Researcher: What is the target, and where does the binder sit?

Modeller: It is an archaeal thioesterase domain-containing protein. The site combines an exposed strand with a neighbouring helix and loops. All structures and binding effects discussed here are computed, not measured.

Researcher: The target sequence is: MLEELPPLRETMTVQLTRRVDFPMLDLAGIAFYPRIFDLAHRFFEESWEVMCGVDYPHILTEMNIGFPIVSIKSNFHAPLKYGDIVTATIWISKIGGKSCTWQYEFHNQNEQLLWTSEQITVCVDMVNMESIVIPEILRKGLEECNNER

The starting minibinder, 76 residues long, is: SFLIKIELNILLDDGTIILFVNDLEDGDAIYRAKKYDFKTKKTKYFEYLVENANYSPFNLGPAFEKVDEIIKKVRQ

Predicted complex (target, then binder):
Amino acid sequence: MLEELPPLRETMTVQLTRRVDFPMLDLAGIAFYPRIFDLAHRFFEESWEVMCGVDYPHILTEMNIGFPIVSIKSNFHAPLKYGDIVTATIWISKIGGKSCTWQYEFHNQNEQLLWTSEQITVCVDMVNMESIVIPEILRKGLEECNNER
Amino acid sequence: SFLIKIELNILLDDGTIILFVNDLEDGDAIYRAKKYDFKTKKTKYFEYLVENANYSPFNLGPAFEKVDEIIKKVRQ
């Protein structure tokens, strides 16, 4: 008779896909780091509607709430190449009162890991530029994507 | 005031580079690199001061433009 396993906590991740359609290498064959972070930022903006049901332009311009980045830790495992189909897997690994830790994994069309990043945002009132507690309407969606690993 | 910390870990065919970026309250930024060579098993350390960097936590593009420049120097 098998012992009953404890219930697993249900968590969700966001998966988004984009074809890389700009040059990834300079003349020396070195990866162009600003383009990789620009791509990550586009996925970050898209994630808000998926996670919270409110798109990022509305959060910024109507709610006057921003999520500036204060910490980045990234690993570059393999280069992103022109024409790759990149799938980003995005989740939350920690939610504080005012801060949120974002996790990013980029894989190519062959499921090869290319890039990972851990980024910490702080919730900011854009009118006075002070940190504030994450509003409940946003917190609820972020918590559903919280994988505490 | 939101000071920015960046850590990049780069795997190359012939070694690794770990690059740290810290901005300072006066607007300057310090870039520190640690380069390990797989063949010689030696580590080299580099430090660069970027005066008046004035990085914004809302737009880190300029910080990453400097990353490209520094990685090229470290790899020479």

How do they meet?

Modeller: The binder's first strand pairs with the target's backbone from Val70 to Phe76. Its helix lies against target Tyr33, Pro34 and Phe37, and the loop before that helix reaches target Pro68, Met126 and Met129.

Researcher: How's binding affected by Ser1His+Leu49Lys+Gly61Lys? None of these binder residues has a steady target contact to begin with.

Modeller: Negatively, in the prediction. Lys61, on the helix, forms a salt bridge with target Asp38 but sits near positively charged target Arg35, and the first strand loses some packing and hydrogen bonding. Repulsion may contribute.

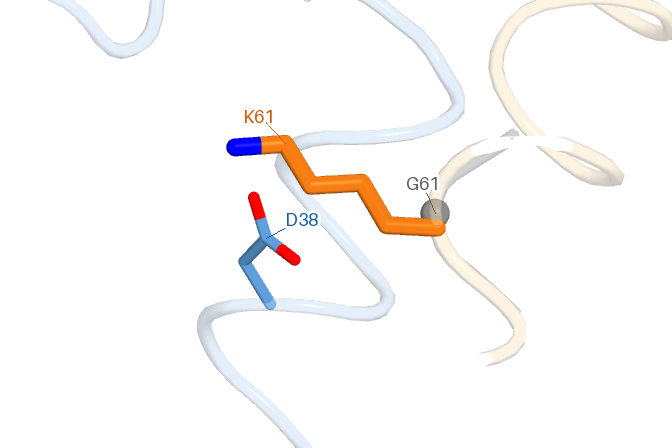
Gly61Lys beside target Asp38, with the old residue gray, the new one orange and the target blue. The close-ups each come from a single predicted structure, whose polar contacts are dashed; a bond that most other predictions lack is treated as absent in the text.

Researcher: Would Phe20His+Asp23Thr tighten or loosen the grip? Both positions are on the second strand, without lasting target contacts.

Modeller: Tighten it, the prediction says, so this variant becomes the baseline for further replacements. Neither new residue engages the target, so contacts don't explain the gain.

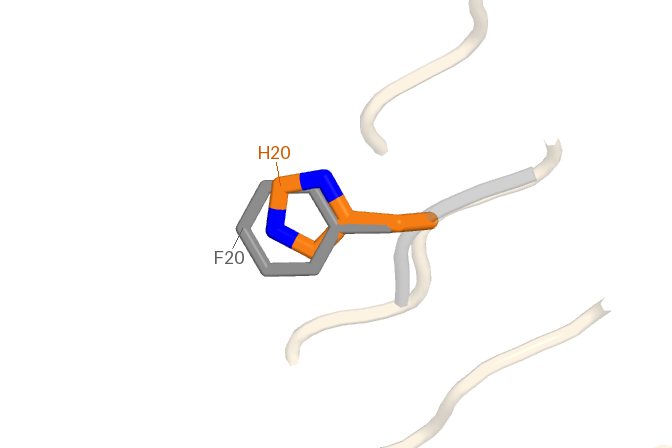
Phe20His, with no target residue close enough to draw.

Researcher: Strand residue Glu7 touches target Lys73. On the helix, Phe64 meets target Pro34, Phe37 and Ile72, and Asp68 meets target Phe32, Tyr33 and Pro34. Is Glu7Phe+Phe64Trp+Asp68Leu beneficial, detrimental or neutral?

Modeller: Strongly detrimental, as modelled. Phe7 keeps the old contacts and Trp64 adds target Tyr33, but Leu68 trades target Phe32 and Tyr33 for Ile30, and binder Leu60 leaves target Ile69. The helix may be displaced.

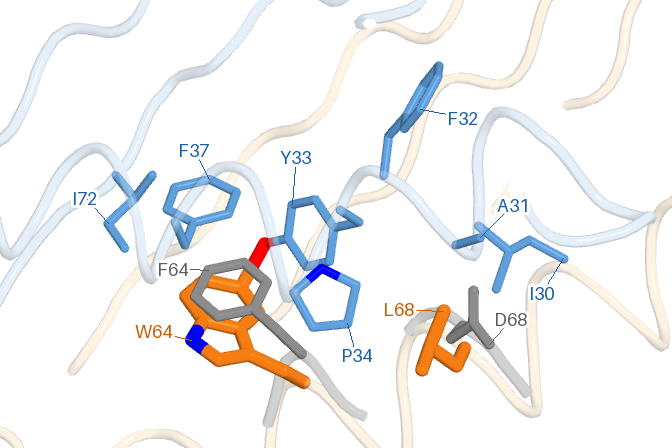
Phe64Trp+Asp68Leu among target Ile30, Phe32, Tyr33, Pro34, Phe37 and Ile72.

Researcher: Describe the affinity change from Ile4Leu+Leu8Ala+Phe58Leu. In the strand, Ile4 grazes target Ile69 and Val70, while Leu8 rests against target Phe37 and Phe76. Loop residue Phe58 covers target Pro68, Met126 and Met129.

Modeller: Predicted affinity falls sharply. Leu4 settles against target Val70, but Ala8 keeps only target Phe76 and Leu58 only target Met126. Binder Pro57 also loses its backbone hydrogen bond. The smaller side chains probably leave hydrophobic surface uncovered.

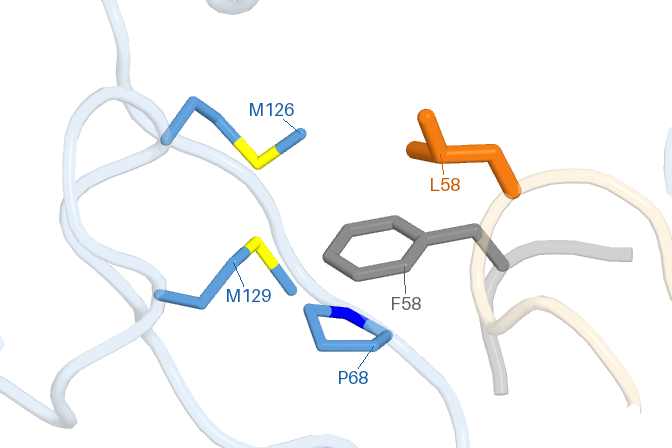
Phe58Leu beside target Pro68, Met126 and Met129.

Researcher: Lys5 pairs with the backbone of target Val70 and Ile72, Leu8 meets those phenylalanines, and helix residue Glu65 touches target Pro34. How does Lys5Ala+Leu8Ile+Glu65Asp affect binding?

Modeller: Negatively, by prediction. Ala5 and Ile8 keep the same partners, but Asp65 hardly reaches target Pro34. Its shorter reach, or isoleucine's different branching, could be responsible.

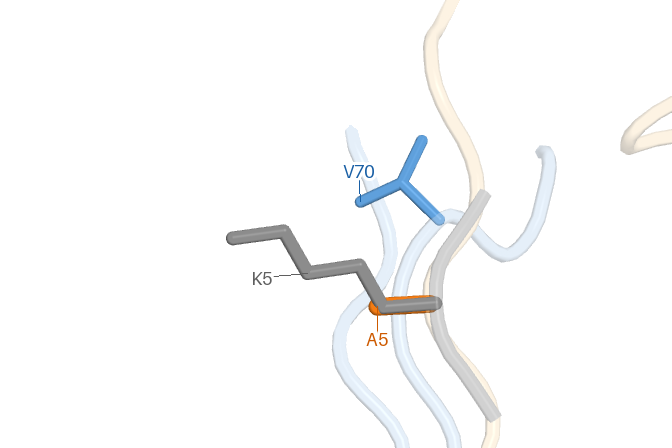
Lys5Ala beside target Val70.

Researcher: Would Leu8Phe+Ile10Leu tighten or loosen the hold? Both strand residues touch target Phe76, with Leu8 also against target Phe37 and Ile10 against target Tyr33.

Modeller: It is expected to loosen it. Those partners remain, but binder Val67 loses target Tyr33. This aromatic patch seems sensitive to shape as well as hydrophobicity.

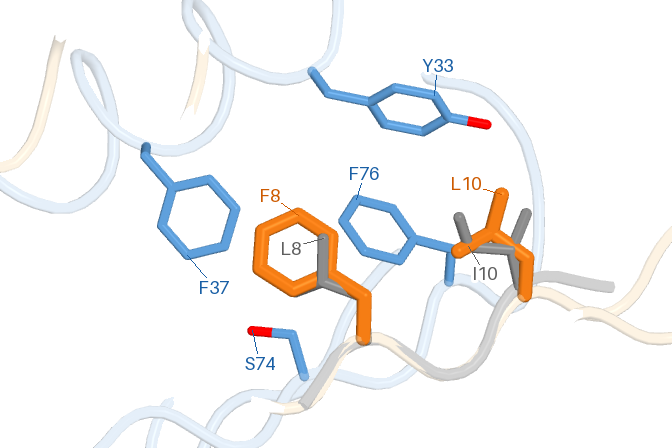
Leu8Phe+Ile10Leu among target Tyr33, Phe37, Ser74 and Phe76.

Researcher: Choose a label for Leu3Tyr+Glu7Gln+Leu11Met. Loop residue Leu3 brushes target Val70, Glu7 pairs with target Ile72 and Ser74, and Leu11 with target Phe76.

Modeller: Neutral, as computed, and the baseline stays. The contacts persist, probably because strand pairing uses backbone atoms that these replacements preserve.

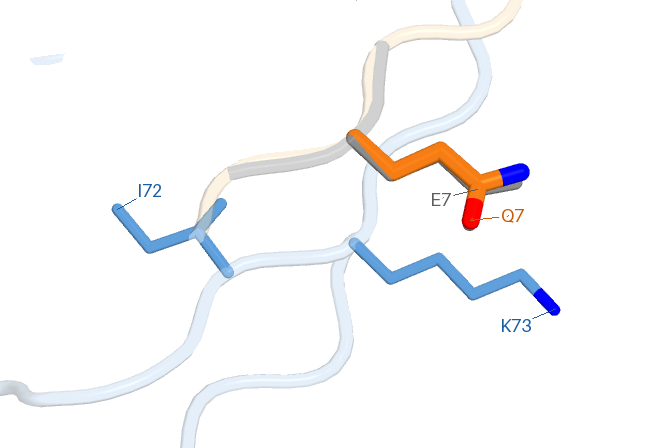
Glu7Gln beside target Ile72 and Lys73.

Researcher: Strand residue Asn9 hydrogen-bonds to target Asn75. On the helix, Leu60 touches target Ile69, and Asp68 target Phe32 through Pro34. What happens to affinity with Asn9Gln+Leu60Tyr+Asp68Met?

Modeller: Predicted affinity falls. Tyr60 gains a hydrogen bond to target Ile69's backbone and reaches Ile72, but Gln9 loses the bond to target Asn75, Met68 loses target Tyr33, and binder Leu8 leaves target Phe37. The losses apparently outweigh the gains.

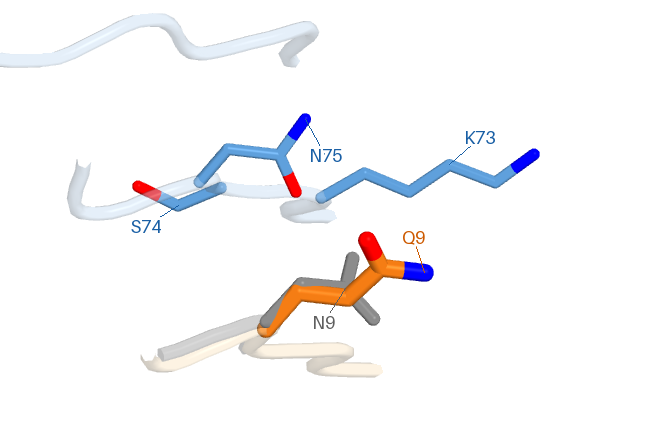
Asn9Gln beside target Lys73, Ser74 and Asn75.

Researcher: How's binding affected by Ile6His+Asp68Glu+Ile71Leu? Strand residue Ile6 lies against target Ile72, while Asp68 and Ile71 meet target Tyr33 from the helix.

Modeller: Very negatively, in the prediction. His6 and Leu71 keep those partners, and Glu68 hydrogen-bonds to target Tyr33's backbone, but binder Phe2 and Val67 lose packing. Polar histidine may suit the target's isoleucine poorly, though its effect isn't isolated.

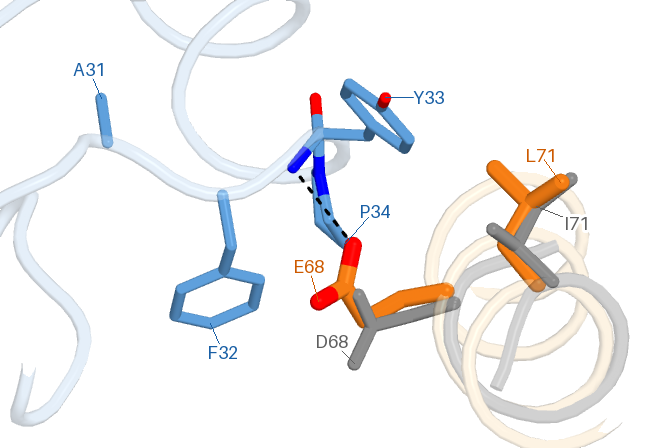
Asp68Glu+Ile71Leu beside target Ala31, Phe32, Tyr33 and Pro34.

Researcher: In the binder's loops, Phe2 covers target Val70 and Val124, while Pro57 touches target Pro68 and bonds to Ile69's backbone. Would Phe2Arg+Pro57Leu tighten or loosen the grip?

Modeller: Loosen it, as modelled. Both new residues only skim the target, and binder Leu60 loses target Ile69. Arginine probably suits the valines poorly, and proline's rigidity may help position its loop.

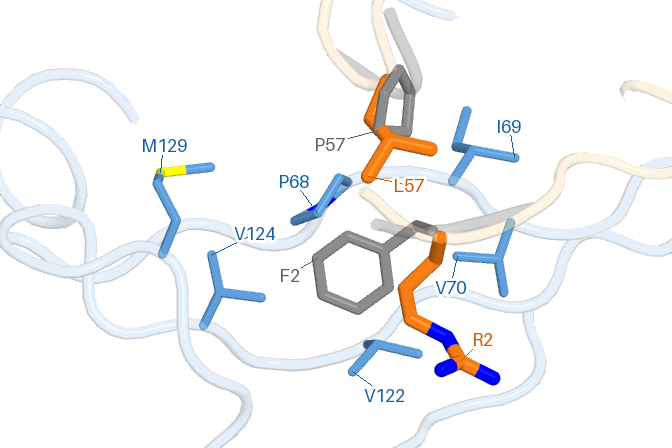
Phe2Arg+Pro57Leu near target Pro68, Ile69, Val70 and Val124.

Researcher: How would you label Leu8Lys+Leu60Pro? Leu8 sits against target Phe37 and Phe76, and Leu60 against target Ile69.

Modeller: Severely detrimental, by prediction. No reliable bound arrangement emerges, so new contacts can't be assigned. Burying a charge and putting proline in a helix are both plausible causes.

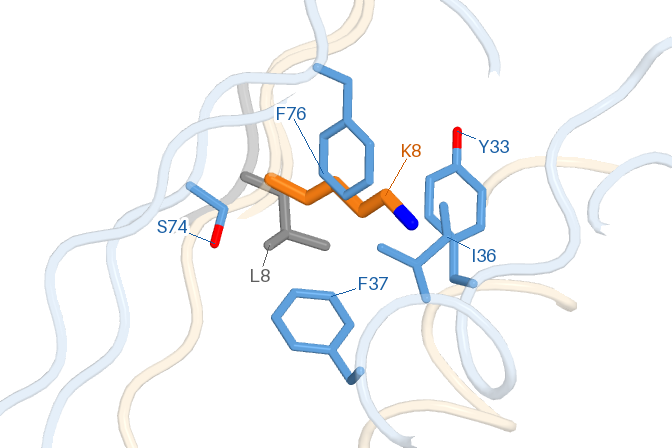
Leu8Lys, laid onto the baseline's pose, near target Tyr33, Ile36, Phe37 and Phe76.

Researcher: Describe the affinity change from Asn9Val+Leu11Met+Phe64Trp. Asn9 bonds to target Asn75, Leu11 pairs with target Phe76, and Phe64 meets target Pro34, Phe37 and Ile72.

Modeller: Predicted affinity falls steeply, and the binder's placement is again uncertain. Met11 is tolerated in an earlier variant, so suspicion falls on valine's inability to form side-chain hydrogen bonds or on tryptophan's bulk.

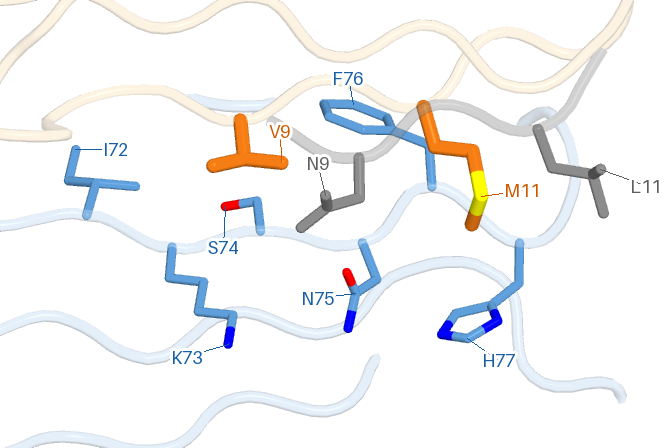
Asn9Val+Leu11Met, laid onto the baseline's pose, along target Ile72 through His77.

Researcher: How does Leu8Gln+Leu60Phe affect binding? These are again the leucines facing the target's phenylalanines and Ile69, respectively.

Modeller: Very negatively, as computed. Gln8 still touches both rings and Phe60 adds target Ile72, but binder Val67 loses target Tyr33. A polar amide is probably costly among aromatics, and Phe60 may crowd the helix.

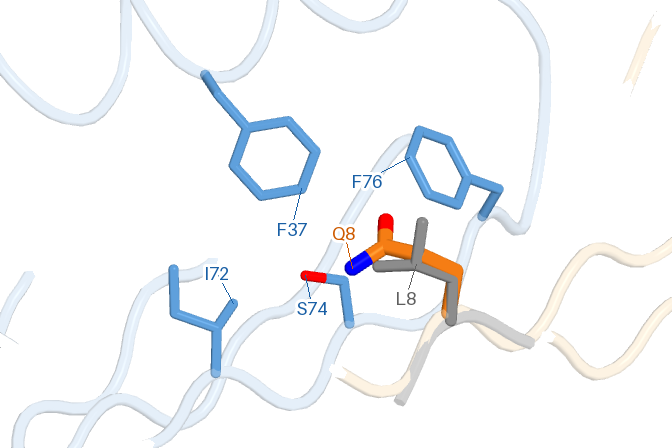
Leu8Gln among target Phe37, Ile72, Ser74 and Phe76.

Researcher: Would Lys5Asn+Arg75Leu tighten or loosen the hold? Lys5 pairs with the target strand, and Arg75, at the binder's helix end, grazes target Ile30.

Modeller: Neither, the prediction suggests, so it isn't kept. Asn5 preserves the pairing, Leu75 has no lasting contact, and the helix loses some packing while Ile71 gains target Phe32. Neither original side chain seems essential.

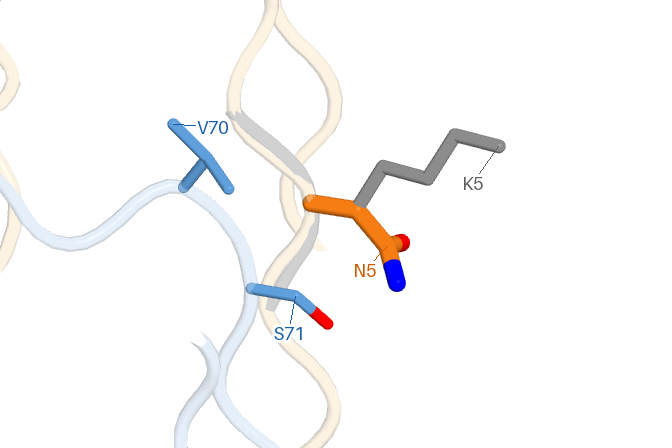
Lys5Asn beside target Val70 and Ser71.

Researcher: Ile6 touches target Ile72, and Asp68 target Phe32 through Pro34. Is Ile6Tyr+Asp68Trp beneficial, detrimental or neutral?

Modeller: Strongly detrimental, as modelled. Tyr6 keeps its partner and Trp68 reaches target Ile30, but target Tyr33 loses contact with binder positions 10, 68 and 71. The large rings may wedge the surfaces apart.

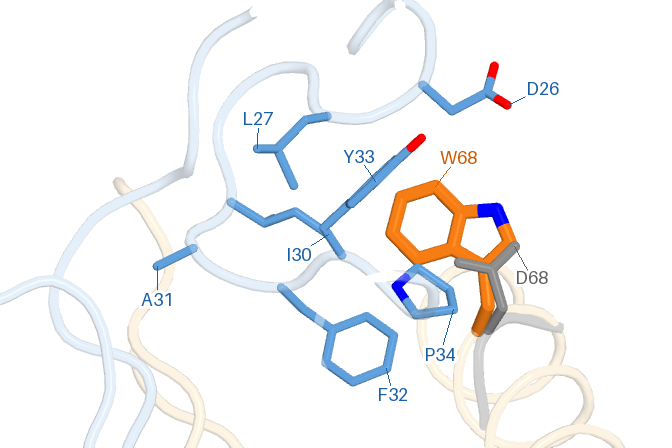
Asp68Trp near target Ile30, Phe32, Tyr33 and Pro34.

Researcher: What happens to affinity with Lys34Glu+Lys39Glu+Lys44Glu? These lysines occupy the binder's third strand, a loop and the fourth strand, without steady target contacts.

Modeller: Predicted affinity rises greatly, and this becomes the baseline. The glutamates make no steady contacts either, although binder Glu65 now forms a salt bridge with target Arg35. A more negative overall charge may help, but that is an inference.

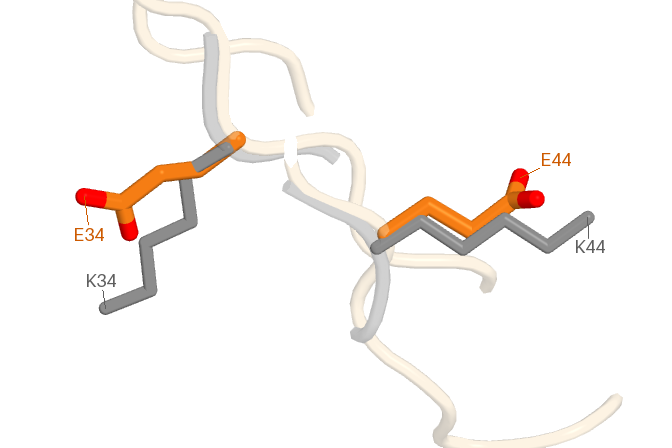
Lys34Glu+Lys44Glu, with no target residue near enough to draw.

Researcher: How's binding affected by Phe58Tyr+Ala63Leu+Glu65Asp? Phe58 covers target Pro68, Met126 and Met129, helix residue Ala63 has no steady partner, and Glu65 meets target Pro34 and Arg35.

Modeller: It isn't, really, in the prediction, so the baseline stands. Tyr58 keeps the same partners, Leu63 gains none, and Asp65 loses the salt bridge and only brushes target Pro34. That suggests the bridge is not decisive.

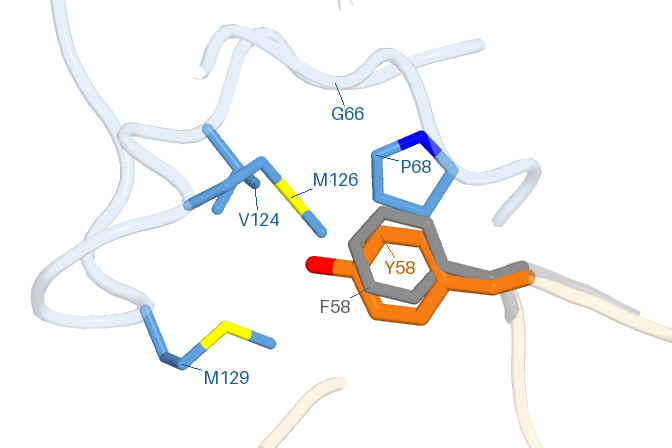
Phe58Tyr near target Pro68, Val124, Met126 and Met129.

Researcher: Which design comes out best overall?

Modeller: The one carrying Phe20His+Asp23Thr+Lys34Glu+Lys39Glu+Lys44Glu. Its predicted binding is far better than the starting design's, and its interface is confidently modelled.

Its sequence is: SFLIKIELNILLDDGTIILHVNTLEDGDAIYRAEKYDFETKKTEYFEYLVENANYSPFNLGPAFEKVDEIIKKVRQ

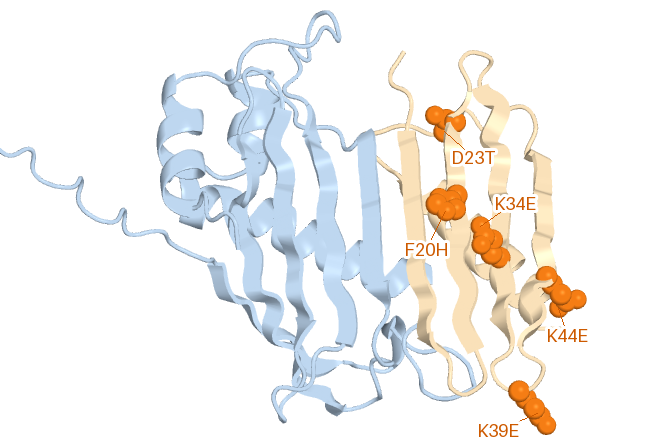
The final complex, with the target pale blue, the binder pale orange and side chains that differ from the start as orange spheres.

Researcher: What does this target want from a binder?

Modeller: The predictions favor a strand that pairs through the backbone at binder positions 5, 7, 9 and 11. Positions 5, 7 and 11 tolerate some side-chain changes, while Asn9 adds a hydrogen bond to target Asn75. Binder Ile6, Leu8 and Ile10 supply medium-sized hydrophobic packing, supported by Phe2, Pro57 and an aromatic ring at 58. On the binder's helix, the favored set is hydrophobic Leu60, Phe64, Val67 and Ile71, with compact Asp68.

They disfavor variants that reshape Leu8 or make it polar, put rings at 6 or 60, or add bulk at 64 or 68, though grouped replacements leave individual blame uncertain. The predicted gains come from keeping that interface and changing the surface outside it, most strongly by replacing lysines with glutamates.